# Fitting a minibinder to a bacterial NIPSNAP domain-containing protein

How can a small protein bind a surface where oily and charged groups lie side by side? This site on a bacterial NIPSNAP domain-containing protein mixes methionine, proline and aromatic rings with glutamates, lysines and exposed backbone. Covering the nonpolar parts risks stripping water from their polar neighbours.

Target sequence: MIVEVRTYTTKPGLRGRFLDFFKDEAVPLQLSLGIEIVGPFIDMEDADVFVWLRVFPSPAERDKMKEALYEGEKWKNELEAIAMPMLERYEVVVADVPDWFVNEMAVTHHRSNML

Starting binder, 94 residues: SKEEEAKQAAQLKEIYGKADEGDVDEAIALLVKFLNENSISLQSAMIALMDMMFYGNKYLEKKGISTKKFNAEVAKIKEALRAKAKATGTDIYP

Co-folded model of the target and the binder:
Amino acid sequence: MIVEVRTYTTKPGLRGRFLDFFKDEAVPLQLSLGIEIVGPFIDMEDADVFVWLRVFPSPAERDKMKEALYEGEKWKNELEAIAMPMLERYEVVVADVPDWFVNEMAVTHHRSNML
Amino acid sequence: SKEEEAKQAAQLKEIYGKADEGDVDEAIALLVKFLNENSISLQSAMIALMDMMFYGNKYLEKKGISTKKFNAEVAKIKEALRAKAKATGTDIYP
Repeated sequence: MIVEVRTYTTKPGLRGRFLDFFKDEAVPLQLSLGIEIVGPFIDMEDADVFVWLRVFPSPAERDKMKEALYEGEKWKNELEAIAMPMLERYEVVVADVPDWFVNEMAVTHHRSNML
Repeated sequence: SKEEEAKQAAQLKEIYGKADEGDVDEAIALLVKFLNENSISLQSAMIALMDMMFYGNKYLEKKGISTKKFNAEVAKIKEALRAKAKATGTDIYP
């Protein structure tokens, strides 16, 4: 299982605005493509920073889903031009997740959704 | 470095200033020069391009001038940056 740890630094004072866009536009689009998202996690020490995760079943599914997102009409024609000007930079760590952690996370998530 | 980042920030501020003033052709020329003269990541180049598109579109729309030519030039540079990122395996997507 692939996890992207994404650390976003917005332009000064734009974190709240970006998080509104993230909630209202970016997350729903990605969920519609089957992409699993965790967060956002709000940095308590830097007012312009937040962290979020994307979870993919495999490297092949990650490539396919990311292509569907970034080559899709909604991203290319609308969301890119909204999102990119609010960002100062973003950093991505692409991590493989150990099988023991994957099994524990999947069980916990499944039980929460059943309640 | 901090010094290099400060220099690049000042250069970008000048470019954004030209776009905000509506000097679109000069803003694009300055961006191309900036990318060629600096060892800039493809991610930073994409962010700078999208910033220029935002300010340039805002100005042209305020003046009632068509954004068609400006957006066409931005799109050419964007596709060149995307192609280079794909060829090098560089992730430029937020």

In the starting model, the binder's third helix lies against the target's Glu80, Ala81, Met84, Pro85 and Tyr90. Its fourth helix also reaches Glu80, and its C-terminal loop meets the target around Arg6 and Tyr70.

All structures here are predicted, and every effect on binding is computed from them rather than measured. Each variant edits the working design, meaning the best binder so far.

## 1. Positions 50 and 82

Would I regret changing methionine 50 to tryptophan and arginine 82 to glutamine? Not really; predicted binding is about the same. In helix 3, Trp50 covers the target's Glu80, Ala81 and Met84, as methionine does. In helix 4, Gln82 gives up a salt bridge to target Glu80 but also removes a positive charge near target Lys76, changes that may offset each other. Neither edit is kept.

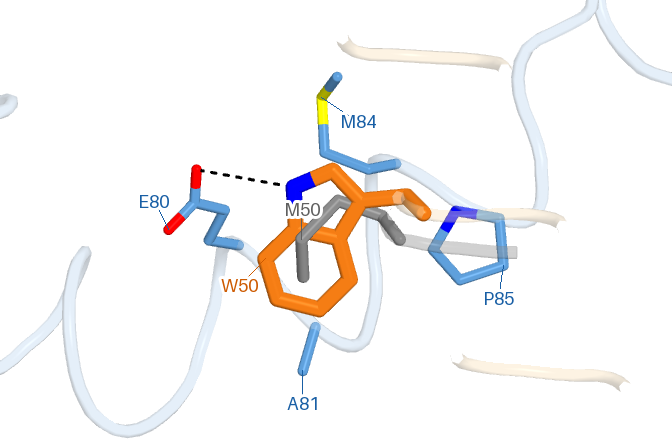
Methionine 50 (gray) to tryptophan (orange), with target Glu80, Ala81, Met84 and Pro85 in blue. Throughout, dashed lines are the polar contacts of just the one model drawn; a bond that most other predictions lack is treated as absent in the text.

## 2. Position 78

How does changing lysine 78 to tryptophan affect the favourability of binding? It goes down in the prediction. Lys78, in helix 4, forms a salt bridge with target Glu80, which a neutral ring cannot replace. That loss is a plausible cause, though the variant cannot be placed reliably on the target. Lysine stays.

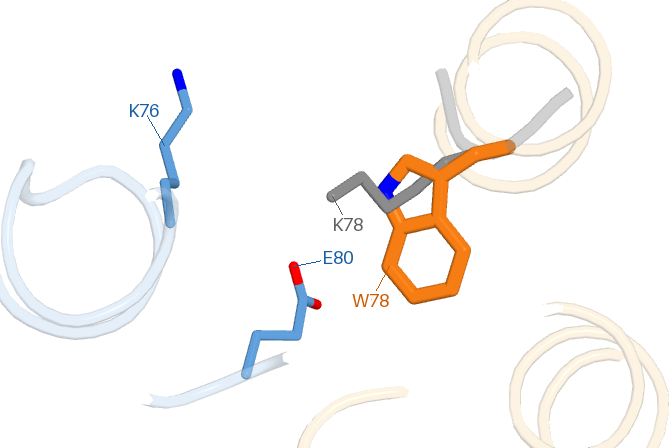
Lysine 78 to tryptophan, with target Lys76 and Glu80.

## 3. Position 50

Is it true that changing methionine 50 to leucine leaves binding unaffected? No, binding is predicted to drop. Met50 rests on the target's helical patch of Glu80, Ala81 and Met84. Leucine's contacts are uncertain, but its shorter, branched side chain may cover this patch less well. The edit is dropped.

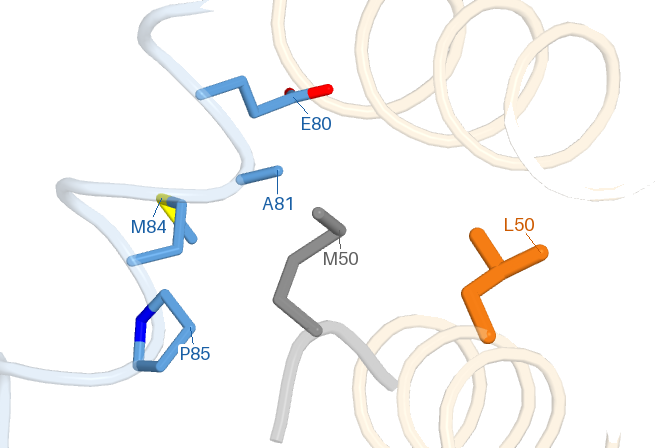
Methionine 50 to leucine, overlaid on the working design's pose, with target Glu80, Ala81, Met84 and Pro85.

## 4. Positions 47 and 94

What is the predicted effect on binding of changing isoleucine 47 to leucine and proline 94 to phenylalanine? Negative. Ile47, in helix 3, touches target Tyr90, while the terminal Pro94 nestles among target Tyr8, Trp75, Met84 and Tyr90. Phenylalanine may be too bulky there, but the new arrangement is uncertain and either edit could be responsible. Both are discarded.

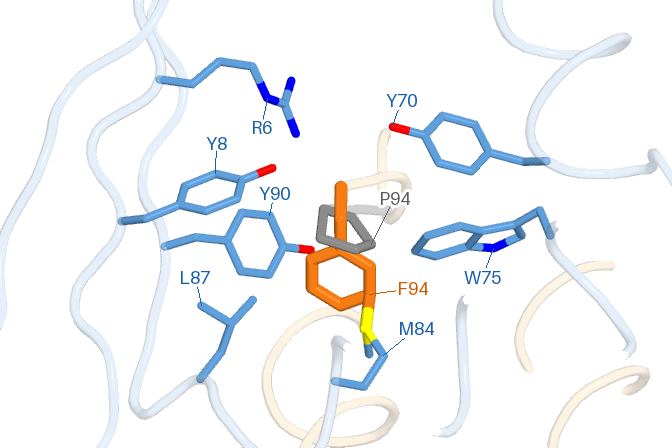
Proline 94 to phenylalanine, with target Arg6, Tyr8, Tyr70, Trp75, Met84 and Tyr90.

## 5. Positions 51 and 94

What does changing aspartate 51 to glutamate and proline 94 to arginine do to binding? It impairs modelled binding. Asp51, in helix 3, pairs with target Lys11, and glutamate moves that charge farther out. Arginine replaces a compact ring in largely aromatic surroundings with a long, charged chain. No dependable structure emerges to separate these effects, and neither edit is kept.

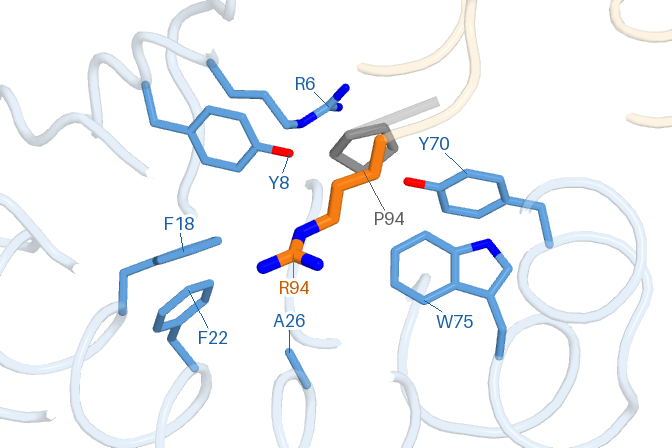
Proline 94 to arginine, with target Arg6, Tyr8, Phe18, Phe22, Tyr70 and Trp75.

## 6. Position 51

Would I regret ordering the edit of aspartate 51 to valine? Probably; predicted binding gets worse. Valine cannot form the salt bridge to target Lys11, and its branching suits a helix poorly. Either could matter, although the model leaves its placement unsettled. Aspartate stays.

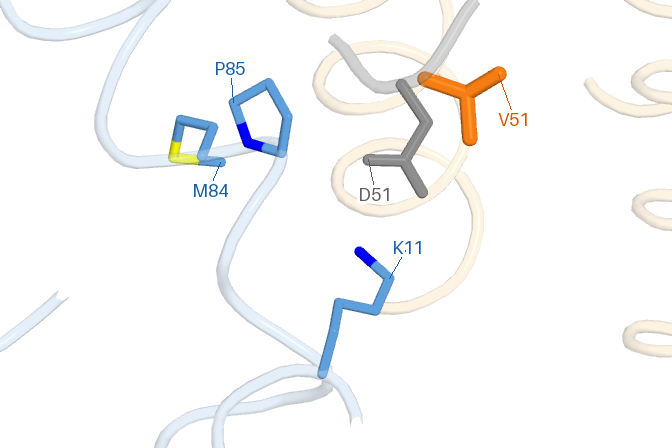
Aspartate 51 to valine, overlaid on the working design's pose, with target Lys11, Met84 and Pro85.

## 7. Positions 47 and 50

What happens to the favourability of binding on changing isoleucine 47 to histidine and methionine 50 to alanine? It is predicted to fall. The original pair gives helix 3 a nonpolar face against target Tyr90 and Met84. A polar ring and a lone methyl group probably erode that face, but their contacts and separate contributions are unresolved. The working design stands.

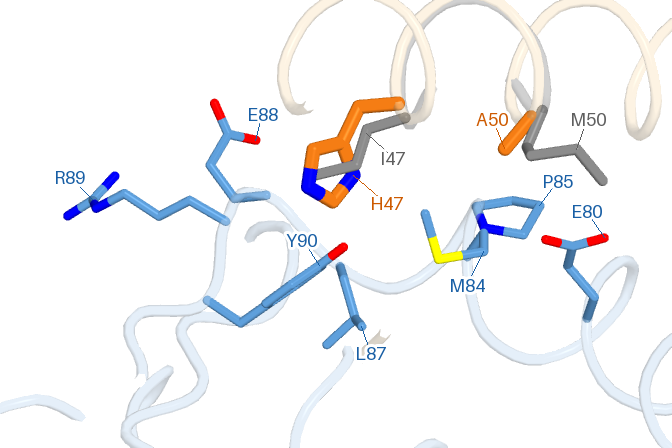
Isoleucine 47 to histidine and methionine 50 to alanine, with target Glu80, Met84, Pro85, Glu88 and Tyr90.

## 8. Position 93

Does changing tyrosine 93 to asparagine leave binding unaffected? No, binding is predicted to rise. Either residue at this loop position touches target Tyr70 and hydrogen-bonds through its backbone to target Arg6, so the large ring appears unnecessary. The binder's Pro94 gains a backbone hydrogen bond to target Tyr8, suggesting that a smaller neighbour lets the tail settle differently. Asn93 enters the working design.

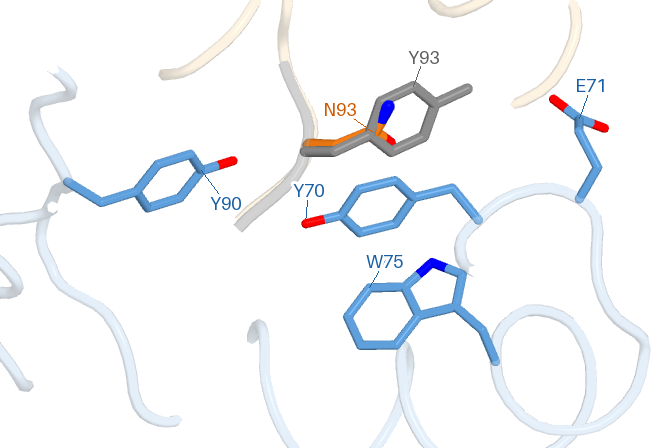
Tyrosine 93 to asparagine, with target Tyr70, Glu71, Trp75 and Tyr90.

## 9. Position 50

With Asn93 in place, what is the effect of changing methionine 50 to leucine? Strongly negative, by prediction. Met50 now spans target Glu80, Ala81, Met84 and Pro85, and the leucine variant again has no trustworthy placement. Shape and reach seem to matter here beyond simple hydrophobicity. The edit is dropped.

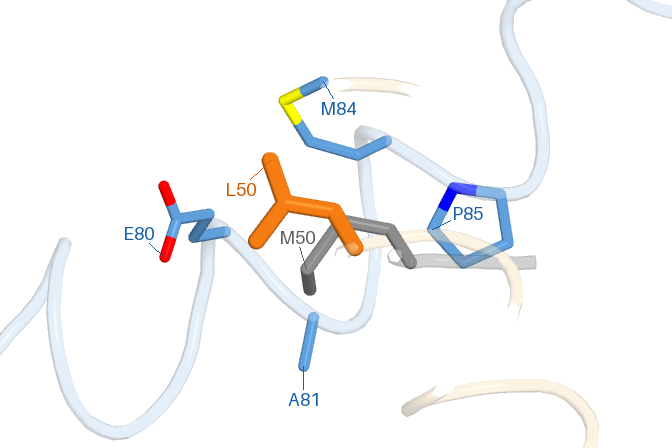
Methionine 50 to leucine, superimposed on the working design, with target Glu80, Ala81, Met84 and Pro85.

## 10. Position 46

What does changing methionine 46 to leucine do to binding? It severely impairs predicted binding. Met46, in helix 3, leans on target Met84. A flexible, unbranched chain may fit beside that residue more easily than leucine, though the variant's structure is too uncertain to confirm this. Met46 remains.

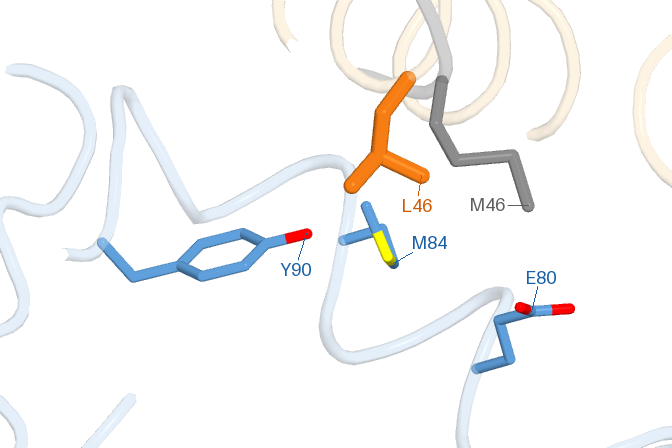
Methionine 46 to leucine, overlaid on the working design's pose, with target Glu80, Met84 and Tyr90.

## 11. Position 43

Is glutamine 43 to tryptophan an edit I would regret? Probably; computed binding gets far worse. Gln43, in helix 3, lies against target Tyr90 and hydrogen-bonds to its backbone. A slim amide suits an exposed strand, and a bulky indole probably cannot reproduce its geometry. Where the ring would sit is unclear, and glutamine stays.

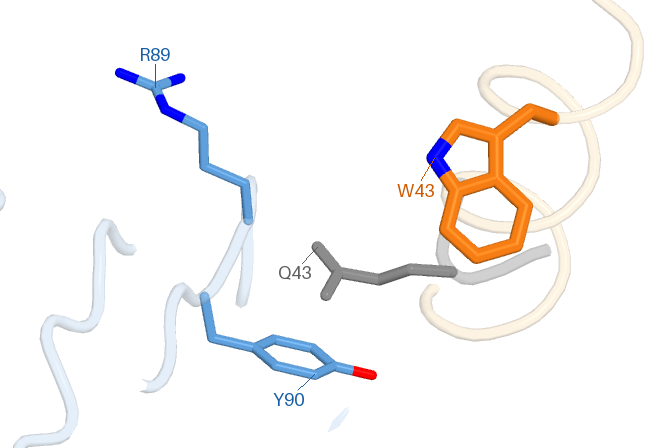
Glutamine 43 to tryptophan, superimposed on the working design, with target Arg89 and Tyr90.

## 12. Position 51

How is the favourability of binding affected by changing aspartate 51 to serine? It falls steeply in the prediction. Serine is polar but has no charge to pair with target Lys11, and the model finds no convincing bound arrangement. Together with the valine result, this suggests that the salt bridge itself matters. Asp51 is retained.

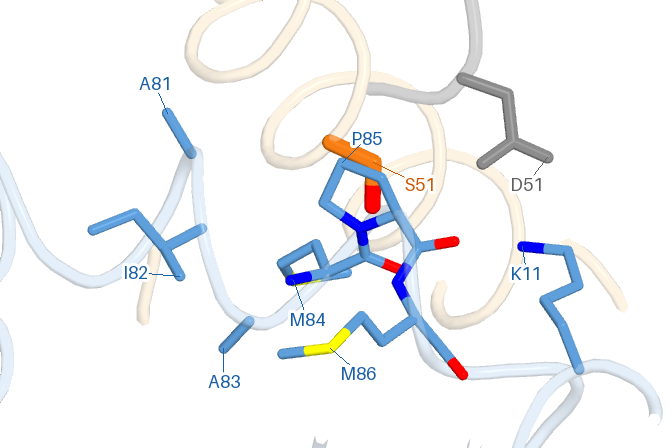
Aspartate 51 to serine, overlaid on the working design's pose, with target Lys11 and Ala81 through Met86.

## 13. Position 53

Is it true that changing methionine 53 to phenylalanine leaves binding unaffected? No, binding is expected to drop. Both side chains reach from helix 3 to target Ala81, so the local contact does not explain the result. Farther away, binder Pro94 loses its hydrogen bond to target Tyr8, which may or may not contribute. Met53 stays.

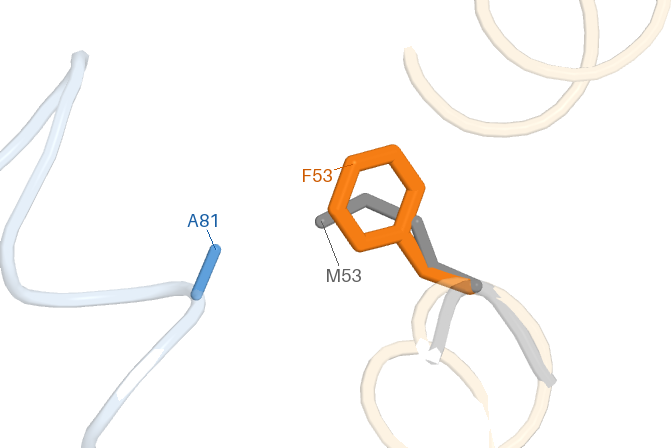
Methionine 53 to phenylalanine, with target Ala81.

## 14. Positions 20 and 48

What is the predicted effect of changing aspartate 20 to alanine and alanine 48 to arginine? Positive. Position 20, in helix 1, has no lasting contact with the target before or after. In helix 3, Ala48 has none either, but Arg48 reaches target Glu88 and forms a salt bridge. That is the likeliest explanation, although this variant cannot separate the edits.

The bond from binder Pro94 to target Tyr8 disappears here too, so it seems dispensable. Both edits join the working design.

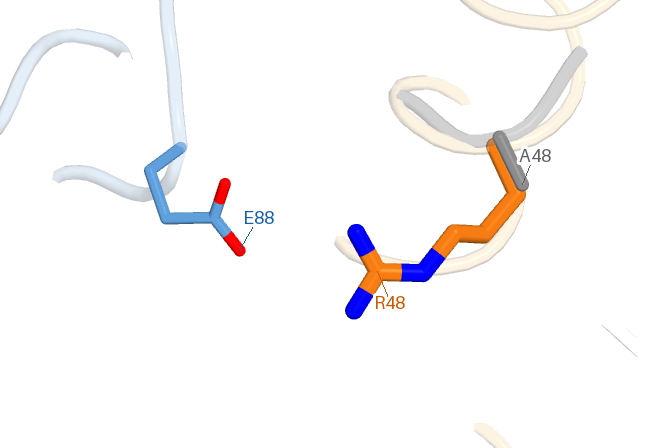
Alanine 48 to arginine, with target Glu88.

## 15. Position 50

What does changing methionine 50 to phenylalanine do to binding? It greatly enhances predicted binding. Phe50 meets the same target residues as methionine: Glu80, Ala81, Met84 and Pro85. Meanwhile, binder Met46 and Lys78 lose their close packing against target Met84 and Glu80, respectively.

With no new partners, the gain presumably reflects fit. A flat, rigid ring can cover this patch broadly while giving up less freedom of movement than methionine. Phe50 is carried forward.

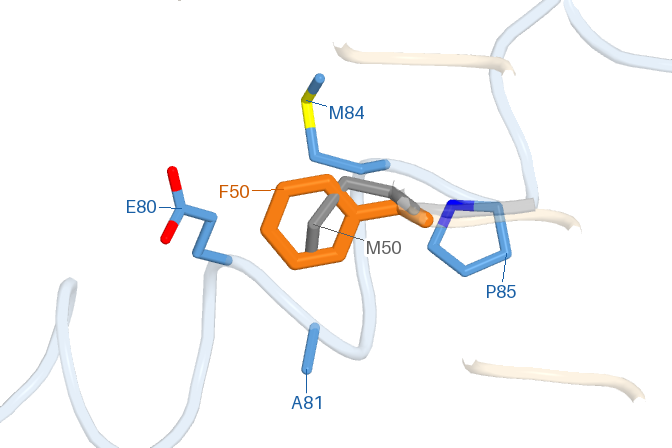
Methionine 50 to phenylalanine, with target Glu80, Ala81, Met84 and Pro85.

## 16. Positions 43 and 47

Would I regret changing glutamine 43 to arginine and isoleucine 47 to leucine? Probably; modelled binding gets much worse. Arg43 touches target Tyr90 and Val92 but lacks glutamine's hydrogen bond to the Tyr90 backbone. Leu47 presses against target Met84, Leu87, Arg89 and Tyr90, which isoleucine only grazes. The extra packing may not repay the lost bond, though either edit could be at fault. Neither is kept.

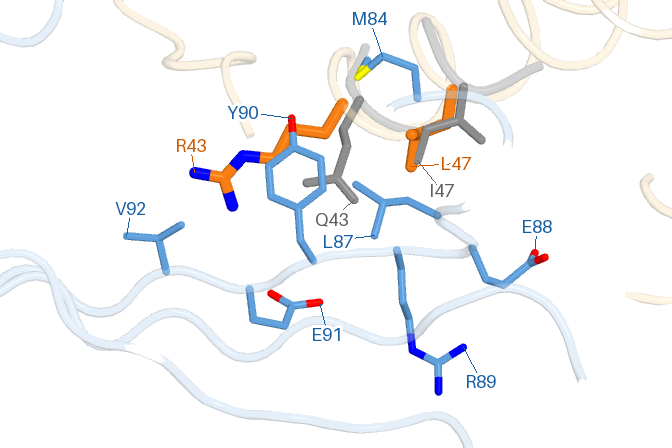
Glutamine 43 to arginine and isoleucine 47 to leucine, with target Met84 and Leu87 through Val92.

## 17. Position 48

How does the favourability of binding respond to changing arginine 48 to glutamine? It is predicted to go down sharply. Arg48 pairs with target Glu88 despite lying near the like-charged target Lys11, whereas Gln48 finds no stable partner. New packing of binder Ile47 on target Tyr90, and of binder Pro94 on target Tyr8, does not compensate. This single edit supports the value of the salt bridge, and Arg48 stays.

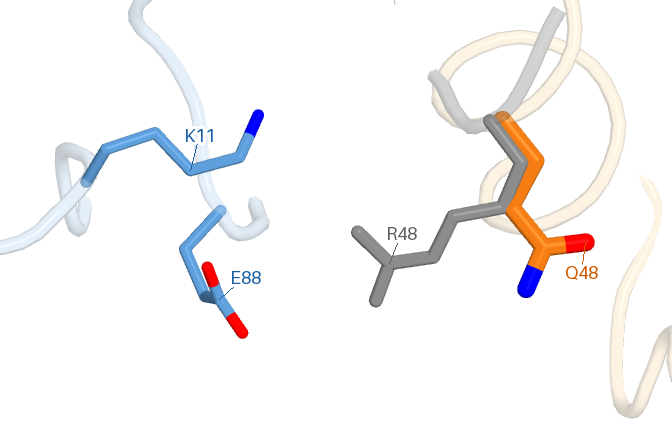
Arginine 48 to glutamine, with target Lys11 and Glu88.

## 18. Position 91

Would changing aspartate 91 to glycine leave binding unaffected? No, predicted binding drops a long way. Asp91, in the terminal loop, forms a salt bridge with target Lys66, while glycine makes no persistent contact. Binder Asn93 gains a backbone hydrogen bond to target Tyr90, but the missing charge and a floppier tail probably outweigh it. The edit is discarded.

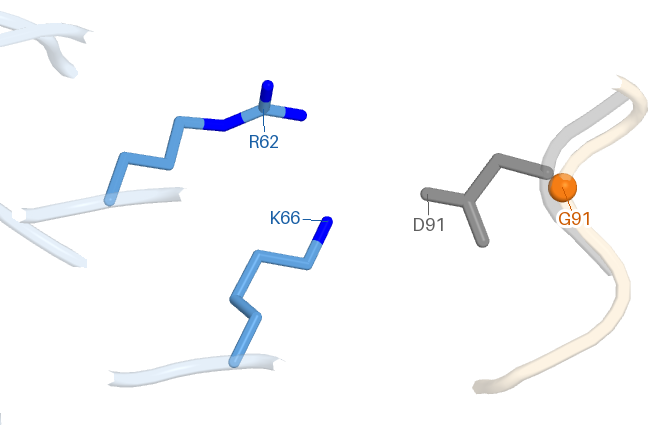
Aspartate 91 to glycine, with target Arg62 and Lys66.

## What this target wants from a binder

The best design is variant 15, with a confidently modelled interface and far better predicted binding than the start. It carries aspartate 20 to alanine, alanine 48 to arginine, methionine 50 to phenylalanine and tyrosine 93 to asparagine.

Final sequence: SKEEEAKQAAQLKEIYGKAAEGDVDEAIALLVKFLNENSISLQSAMIRLFDMMFYGNKYLEKKGISTKKFNAEVAKIKEALRAKAKATGTDINP

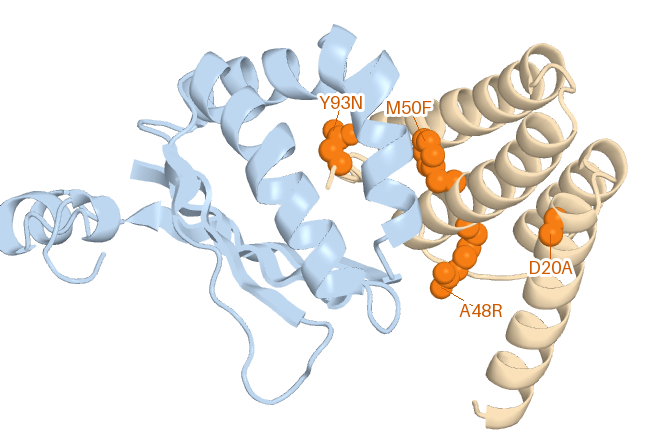
The whole final complex, with the target pale blue, the binder pale orange and side chains that differ from the start as orange spheres.

The predictions favour a nonpolar face on helix 3, with phenylalanine at position 50 over the target's Ala81, Met84 and Pro85, flanked by binder Met46, Met53 and Phe54. Around it they favour matched charges: binder Arg48 with target Glu88, Asp51 with target Lys11, Lys78 with target Glu80, and Asp91 with target Lys66. They also favour glutamine at 43 to bond with the target's Tyr90 backbone, asparagine over tyrosine at 93, and a compact proline at 94 among the target's aromatic rings.

The edits to avoid, by prediction, are those that neutralise these paired charges, or put leucine at 46 or 50, tryptophan at 43 or phenylalanine at 53. Replacing Ile47 or enlarging Pro94 also looks risky, although that evidence comes only from paired edits.